A binder for this site on a DUF1876 domain-containing protein from Pseudonocardiaceae faces a mixed chemical problem. Strands offer backbone groups for hydrogen bonding, while the neighbouring helical surface sets charged side chains among hydrophobic ones. The structures here are computed rather than measured, so read every effect on binding as a prediction.

The target sequence is: MRLHIDDTAGTVLATATLTDENDESLSASGQFRPADTTTSGSRYELAAARALQRLSDALIIAADRSA

The starting antibody Fv, numbered sequentially along VH and along VL, is: VH: QVQLVQSGAEVKKPGSSVKVSCKASGGSLRYLYISWVRQAPGQGLEWMGWIYARIGDTNYAQKFQGRVIITADESSNTAYMELNSLKSEDTAVYYCAKLPGGFYYDSSGNSLDDEDIWGQGTMVTVSS VL: DIVLTQTPLSLPVSLGDQASISCRSSQSILKDNPFRGFHWYLQKPGQSPKLLIYKVSNRASGVPDRFSGSGSGTDFTLKISRVEAEDLGVYFCSQDFGDPPVTFGAGTKLELK

Here is the predicted structure of the unmutated complex.
Amino acid sequence: MRLHIDDTAGTVLATATLTDENDESLSASGQFRPADTTTSGSRYELAAARALQRLSDALIIAADRSA
Amino acid sequence: QVQLVQSGAEVKKPGSSVKVSCKASGGSLRYLYISWVRQAPGQGLEWMGWIYARIGDTNYAQKFQGRVIITADESSNTAYMELNSLKSEDTAVYYCAKLPGGFYYDSSGNSLDDEDIWGQGTMVTVSS
Amino acid sequence: DIVLTQTPLSLPVSLGDQASISCRSSQSILKDNPFRGFHWYLQKPGQSPKLLIYKVSNRASGVPDRFSGSGSGTDFTLKISRVEAEDLGVYFCSQDFGDPPVTFGAGTKLELK
């Protein structure tokens, strides 16, 4: 699993990617936006946490489709 | 196929509050971002905010910050939008919607979020 | 806030005409970001809006190929190669990246002359 963080003009975008043995991947994102100014903590941590939550959810959705 | 069904039309007095429901059927709200979008008569679309139902985190448009409360109840598979301190300019059709959003994609570039689902709309009339 | 400015606000046409609708963003939407969205919706009379084009140029399911979207940076365009009666209604551009997270243009009414 890889986590990439991009910080541009006050927006922090985290991308979490899981890749299997066949180079098939699933990616999910999380952002910290300027409007998140009421949120405590690190901008990078919040963006990353959102990306990881969404990736976990996407894996569950994908697993449920294989039936 | 997920469908969004909203509660019925409401007539309200200035200064009061309204709470509109948005029930999902044919699938779960759990992994959806539910947006609330309103449209005043003869006017355009105005995004009010969204909620991610599984976690309950919200984001509101600045114009509505402090007046709108968006919630979701997974057990009833229903999202809600409450708008407080109503004024005549709040007269509008209120939609709940799953909008396209680029929250995840696969290695083929396909987005899991590239479809939209709209409720039928709820007319809220604010008059004295 | 990211403001989307649509032109024209009203577009009278005859059936079979080519139609073109422009949307200009107050801020650039050009970053190479697979999550950034610029979209077009059609709202037919008495109906909820419906996604027409997503991520600039991708047609939503069931949308005929006479619809095409293009653009980059601040300037985006929707084209209809041959207008049919079912295409009449109000077209909205939308973005879902920035502040606030979602905004819409004011709409363009496509109507018969």
């Amino acid at each position: 699993m890889r986590l990439h963080i991009d910080d541009t003009a006050g927006t922090v975008l985290a991308t979490a990617t899981l890749t299997d043995e066949n180079d098939e991947s699933l990616s999910a994102s999380g952002q910290f936006r300027p409007a998140d100014t009421t949120t405590s903590g690190s901008r990078y941590e919040l963006a990353a946490a959102r990306a990881l939550q969404r990736l976990s959810d996407a894996l569950i959705i994908a697993a449920d489709r294989s039936a | 196929q997920v469908q969004l069904v909203q509660s019925g039309a409401e007539v309200k007095k200035p200064g009061s509050s309204v709470k509109v429901s948005c029930k999902a059927s044919g699938g779960s709200l759990r992994y959806l971002y539910i947006s609330w979008v309103r449209q005043a008569p003869g006017q355009g679309l105005e995004w009010m905010g969204w909620i991610y139902a599984r976690i309950g985190d919200t984001n509101y448009a600045q114009k509505f910050q402090g007046r709108v409360i968006i919630t979701a109840d997974e057990s009833s598979n229903t999202a809600y939008m409450e708008l407080n301190s109503l004024k005549s300019e709040d007269t509008a059709v209120y939609y709940c919607a799953k909008l396209p959003g680029g929250f995840y994609y696969d290695s083929s570039g396909n987005s899991l979020d590239d479809e939209d689902i709209w409720g039928q709309g709820t007319m809220v009339t604010v008059s004295s | 806030d990211i403001v989307l400015t649509q032109t024209p606000l009203s577009l009278p046409v005859s059936l079979g005409d080519q139609a073109s609708i422009s949307c200009r963003s107050s801020q650039s939407i050009l970053k190479d970001n697979p999550f950034r969205g610029f979209h077009w919706y059609l709202q037919k009379p008495g109906q909820s809006p419906k996604l027409l084009i997503y991520k600039v140029s991708n047609r939503a399911s069931g949308v005929p190929d006479r619809f095409s979207g293009s653009g980059s940076g601040t300037d985006f365009t929707l084209k209809i190669s041959r207008v049919e009666a079912e295409d009449l209604g109000v077209y909205f551009c939308s973005q879902d990246f920035g502040d606030p997270p979602v905004t819409f243009g004011a709409g363009t009414k496509l109507e018969l002359k």

## VL Asp99 to Arg

VL Asp99, in CDR-L3, makes no steady target contact. Does an Arg variant retain less affinity than the starting design?

No, predicted affinity is about the same, and the edit is dropped. Arg only grazes target Asp6, Leu13 and Gln31, probably too lightly to matter.

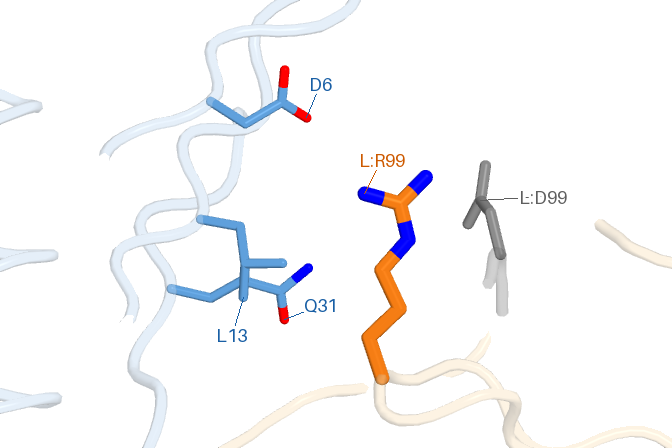
VL Asp99 to Arg near target Asp6, Leu13 and Gln31, with the old binder overlaid on the new pose, old side chain gray, new orange and target blue. Only one of the repeated predictions is pictured each time, with dashes for its possible hydrogen bonds; the text follows the consensus of the predictions, so the two can differ.

## VH Tyr33 to Pro, VL Phe35 to Met

VH Tyr33 rests against target Arg54 and hydrogen-bonds to it. VL Phe35 covers target Leu13, Thr15, Ala28 and Ser29. How do Pro and Met, respectively, affect complex formation?

It is predicted to be disfavoured, and the variant cannot be placed reliably. Losing either aromatic ring could be responsible.

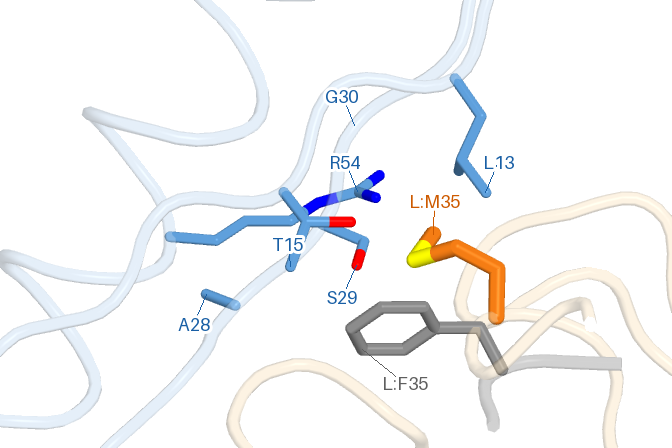
VL Phe35 to Met beside target Leu13, Thr15, Ala28 and Ser29.

## VH Tyr104 to His, VH Leu112 to Ile

In CDR-H3, VH Tyr104 lies against target Ala28 and Ala58, while VH Leu112 brushes target Leu26, Ala58 and Arg65. True or false: with His and Ile here, the variant binds less well than the current lead?

True, predicted binding is weaker, with an uncertain pose. A smaller, more polar His may suit the alanines poorly, though Ile could also contribute.

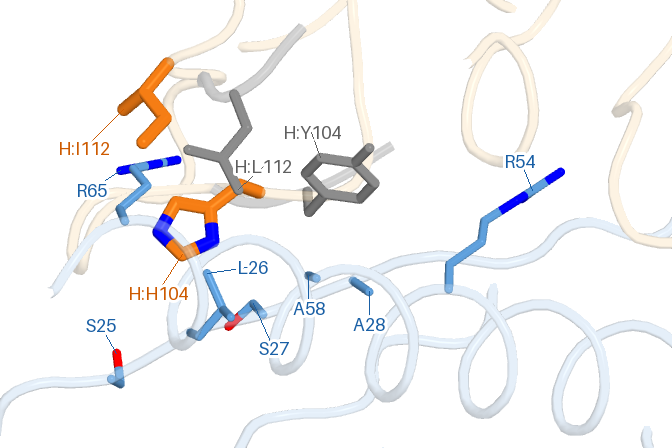
VH Tyr104 to His and Leu112 to Ile, overlaid on the earlier pose near target Leu26, Ala28, Ala58 and Arg65.

## VH Ser111 to Asn, VL Arg36 to Tyr

Neither VH Ser111 nor VL Arg36 steadily touches the target. Does a variant with Asn and Tyr retain less affinity?

No, it is predicted to hold more, and becomes the current lead. Neither new residue makes steady contact, but VH Tyr52 now leans on target Asp57, VH Tyr104 reaches target Arg54, and VL Asp99 forms a salt bridge with that arginine. The effect appears indirect, and neither edit can be credited alone.

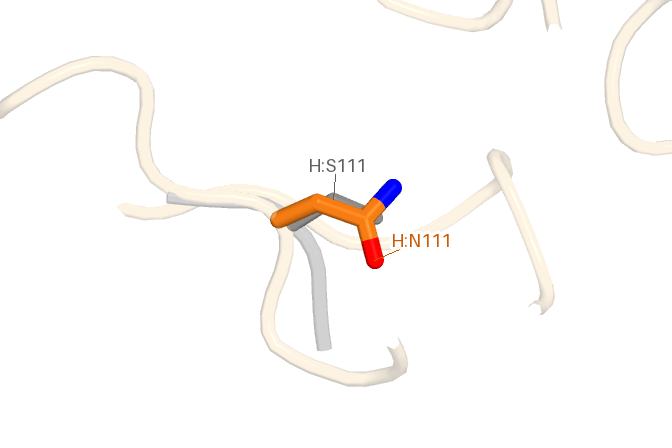
VH Ser111 to Asn, with no target residue close enough to draw.

## VH Arg54 to Lys, VH Tyr105 to Asp

VH Arg54 forms a salt bridge with target Asp57. VH Tyr105 lies against target Ser27 and pairs with it backbone to backbone. What do Lys and Asp do to complex formation?

It is predicted to be strongly disfavoured, and no dependable pose emerges. Lys keeps the charge but changes its geometry, while Asp brings charge to the strand pairing. Either could be costly.

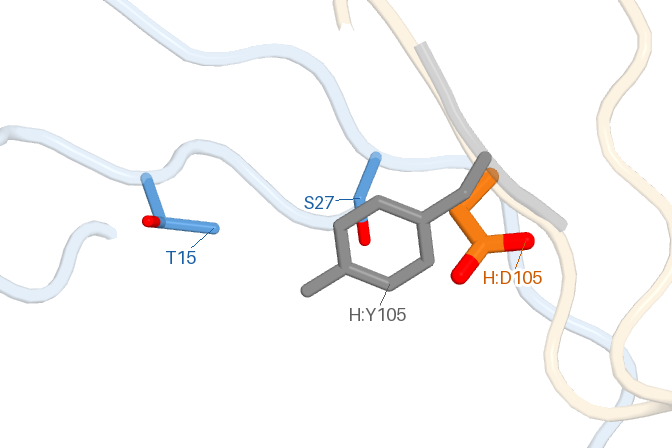
VH Tyr105 to Asp beside target Thr15 and Ser27.

## VH Tyr33 to Lys

VH Tyr33, in CDR-H1, hydrogen-bonds to target Arg54. True or false: with Lys here, the variant no longer matches the current lead?

True, it is predicted to bind less well, and its placement is uncertain. As with Pro, the ring and hydroxyl are gone, and Lys may also repel the arginine.

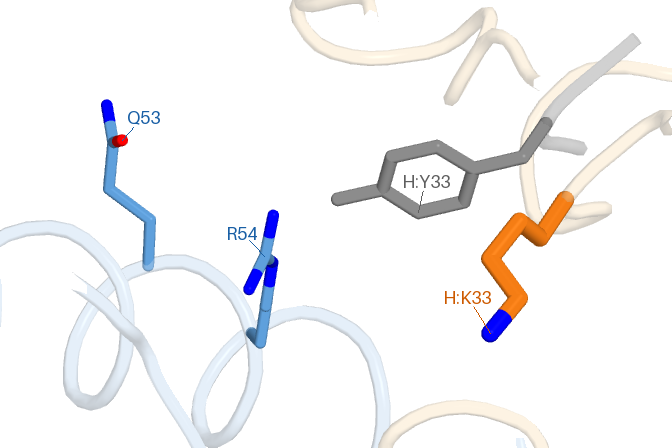
VH Tyr33 to Lys beside target Gln53 and Arg54.

## VH Tyr31 to Trp, VL Gly98 to Ala

VH Tyr31 sits against target Asp57 and Ile61 on the helix, and VL Gly98 skims target Arg54. Does a variant with Trp and Ala retain less affinity?

Yes, far less is predicted, without a trustworthy pose. Trp may be too bulky for this spot, but the edits are not separated.

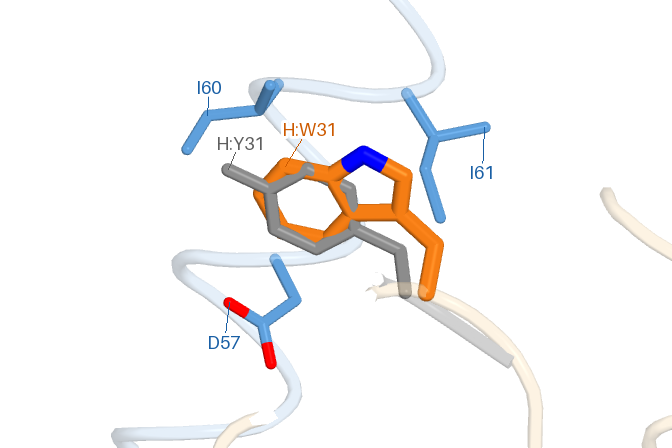
VH Tyr31 to Trp beside target Asp57, Ile60 and Ile61.

## VH Tyr105 to Ile

VH Tyr105 still lies against target Ser27, sharing a backbone hydrogen bond. How does Ile affect complex formation?

It is predicted to be favoured, and this variant becomes the current lead. The backbone bond survives and VL Phe35 gains contact with target Ser27, though VH Ser107 loses a hydrogen bond to the backbone of target Ser25. Branched Ile favours strand conformations, unlike the Asp tried earlier, and may steady the pairing.

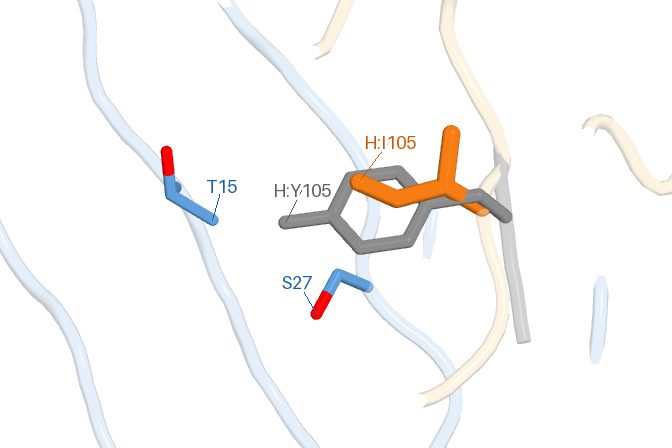
VH Tyr105 to Ile beside target Thr15 and Ser27.

## VL Phe97 to Glu

VL Phe97 rests on target Arg33, and its backbone hydrogen-bonds to target Gln31. True or false: the Glu variant binds less well?

True, predicted binding is much weaker, and the pose is unresolved. A possible charge pair with the arginine apparently cannot replace the ring, which may also support CDR-L3.

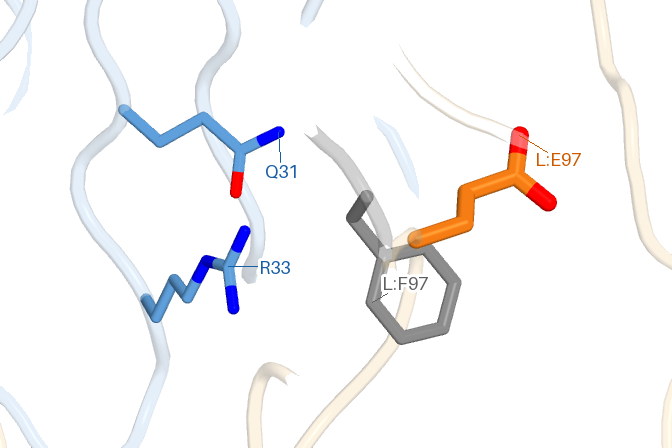
VL Phe97 to Glu beside target Gln31 and Arg33.

## VL Pro100 to Ser

VL Pro100 only brushes target Arg33. Does the Ser variant retain less affinity?

No, it is predicted to hold far more, and becomes the current lead. Ser hydrogen-bonds to target Gln31, while VL Asp99 gains a bond to that residue's backbone and contact with target Arg33. VL Phe97 gives up its bond to target Gln31 and takes over target Leu13 from VL Phe35. Removing proline probably lets the loop settle into a better fit.

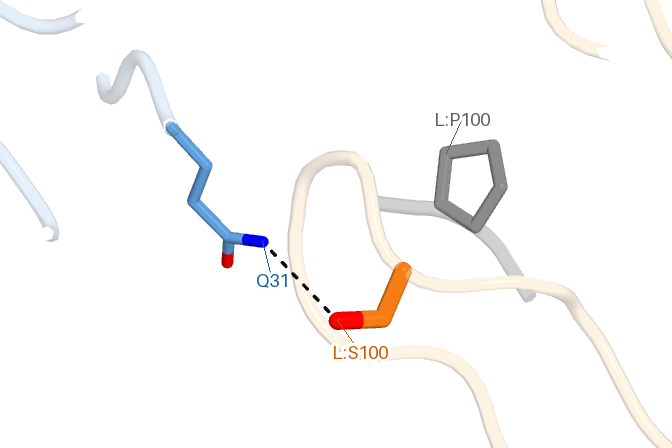
VL Pro100 to Ser beside target Gln31.

## VH Asp106 to Leu

VH Asp106 makes glancing contact with target Ser25. What does Leu do to complex formation?

It is predicted to be essentially unaffected, so the edit is dropped. Leu merely skims target Ser25 and Leu26. VH Ser107 trades a hydrogen bond with target Glu24 for one to the Ser25 backbone, and VH Leu112 shifts from target Leu26 to Ile61. These exchanges may cancel.

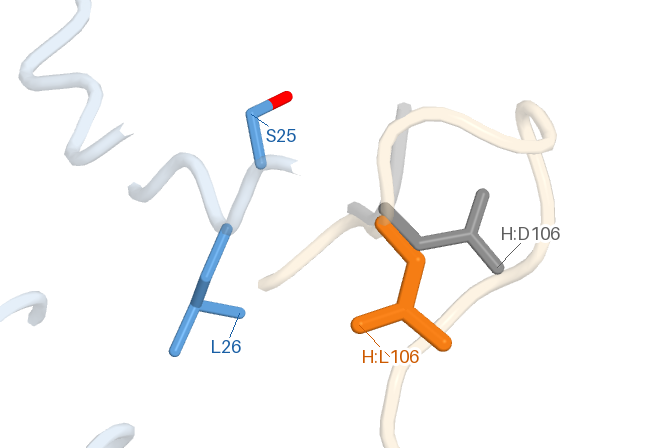
VH Asp106 to Leu beside target Ser25 and Leu26.

## VL Asp99 to Gly

VL Asp99 now forms salt bridges with target Arg33 and Arg54 and hydrogen-bonds to the backbone of target Gln31. True or false: the Gly variant binds less well?

True, predicted binding is far weaker. Gly makes no steady contact, and new salt bridges from VH Asp57 to target Arg50 and Arg54 do not compensate. Arg was probably tolerated here earlier because the Asp had not yet engaged the target.

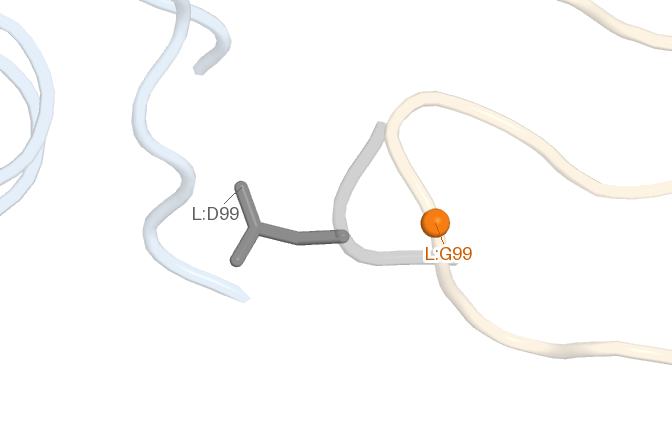
VL Asp99 to Gly, with the old binder overlaid on the new pose and no target residue close enough to draw.

## VH Tyr31 to Phe, VL Gly98 to Tyr

VH Tyr31 covers target Asp57, Ile60 and Ile61, while VL Gly98 grazes target Ser29 and Gln31. Does a variant with Phe and Tyr retain less affinity?

No, predicted affinity is about the same, and the current lead stays. Phe keeps the helix contacts, suggesting the hydroxyl is dispensable. VL Tyr98 lies against target Leu13, Ser29 and Gln31 and hydrogen-bonds to target Thr15. Those gains may be offset as VL Asp99 and Ser100 lose their bonds to target Gln31 and VH Tyr104 leaves target Ala28.

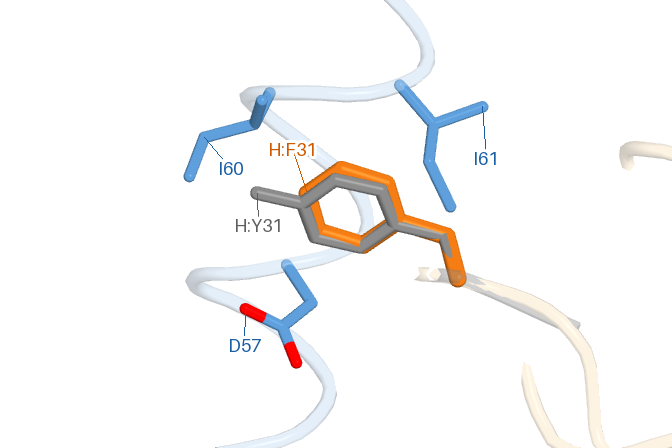
VH Tyr31 to Phe beside target Asp57, Ile60 and Ile61.

## VH Tyr33 to His, VH Thr58 to Val

VH Tyr33 hydrogen-bonds to target Arg54, and VH Thr58 lightly touches target Arg33. How do His and Val affect complex formation?

It is predicted to be disfavoured. The Val backbone hydrogen-bonds to target Arg33, but His only grazes target Arg54, and VL Asp99 loses its bond to the target Gln31 backbone. The shorter His may replace Tyr imperfectly, though its effect is not isolated.

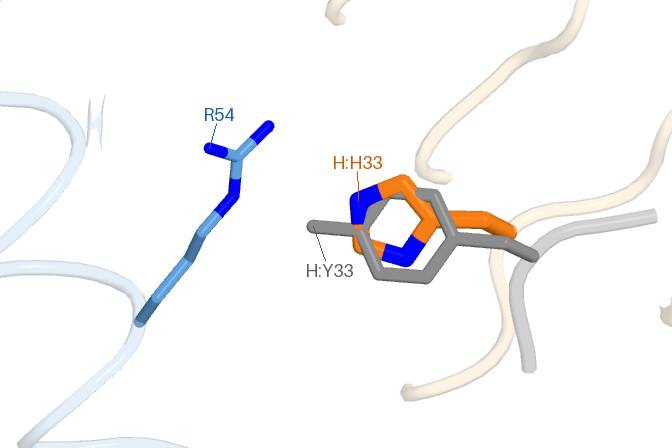
VH Tyr33 to His beside target Arg54.

## VH Tyr33 to His, VH Tyr104 to Phe

VH Tyr33 again starts bonded to target Arg54, while VH Tyr104 touches target Ala28, Arg54 and Ala58. True or false: with His and Phe, the variant binds less well?

True, predicted binding is much weaker. His keeps the hydrogen bond this time, and Phe exchanges target Ala28 for Ile61. VH Ser107 trades packing for hydrogen bonds at target Ser25, and VL Asp99 again loses its bond to target Gln31. These shifts do not readily explain so large a drop.

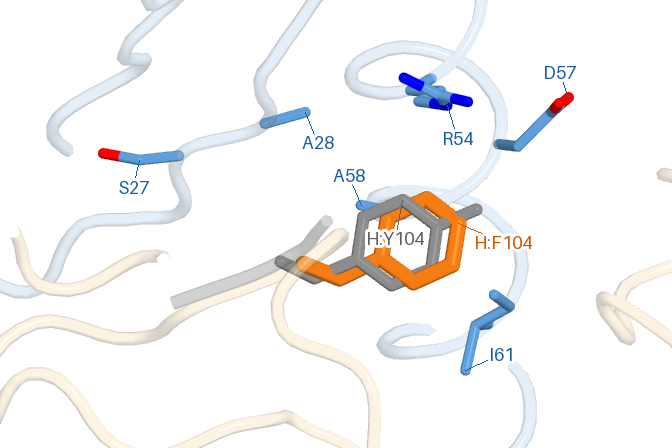
VH Tyr104 to Phe among target Ala28, Arg54, Ala58 and Ile61.

## What this target wants

The best design carries VH Tyr105 to Ile, VH Ser111 to Asn, VL Arg36 to Tyr and VL Pro100 to Ser. It is predicted to bind far better than the start, with a confidently modelled interface.

Its sequence is: VH: QVQLVQSGAEVKKPGSSVKVSCKASGGSLRYLYISWVRQAPGQGLEWMGWIYARIGDTNYAQKFQGRVIITADESSNTAYMELNSLKSEDTAVYYCAKLPGGFYIDSSGNNLDDEDIWGQGTMVTVSS VL: DIVLTQTPLSLPVSLGDQASISCRSSQSILKDNPFYGFHWYLQKPGQSPKLLIYKVSNRASGVPDRFSGSGSGTDFTLKISRVEAEDLGVYFCSQDFGDSPVTFGAGTKLELK

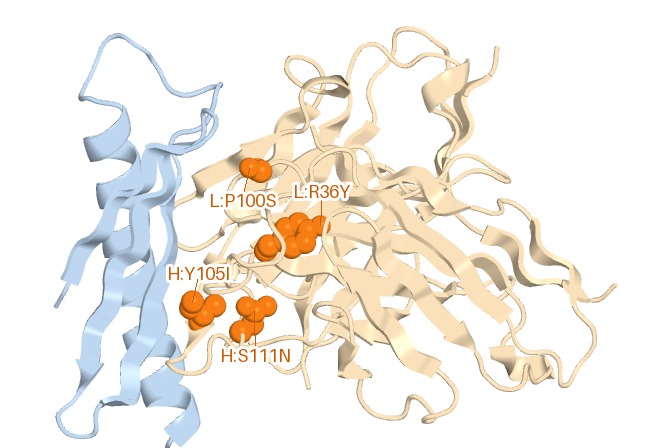
The final complex, with the target pale blue, the binder pale orange and changed side chains as orange spheres.

Along the strand, the predictions favour backbone pairing of VH Phe103, Ile105 and Ser107 with target Ser29, Ser27 and Ser25, with Ile preferred over Tyr in the middle. Aromatic VL Phe35 and Phe97 cover the neighbouring strand surface.

On the helix, they favour Tyr or Phe at VH position 31, VH Arg54 opposite target Asp57, and VH Tyr33 and Tyr104 around target Arg54. In CDR-L3, they favour acidic VL Asp99 between target Arg33 and Arg54, with small, polar VL Ser100 bonding to target Gln31.

The predictions argue against Lys at VH position 33, Glu at VL position 97 and removing the engaged VL Asp99 side chain. Paired edits also cast doubt on Pro or His at VH position 33, Trp at VH position 31, Asp at VH position 105 and replacing VH Tyr104.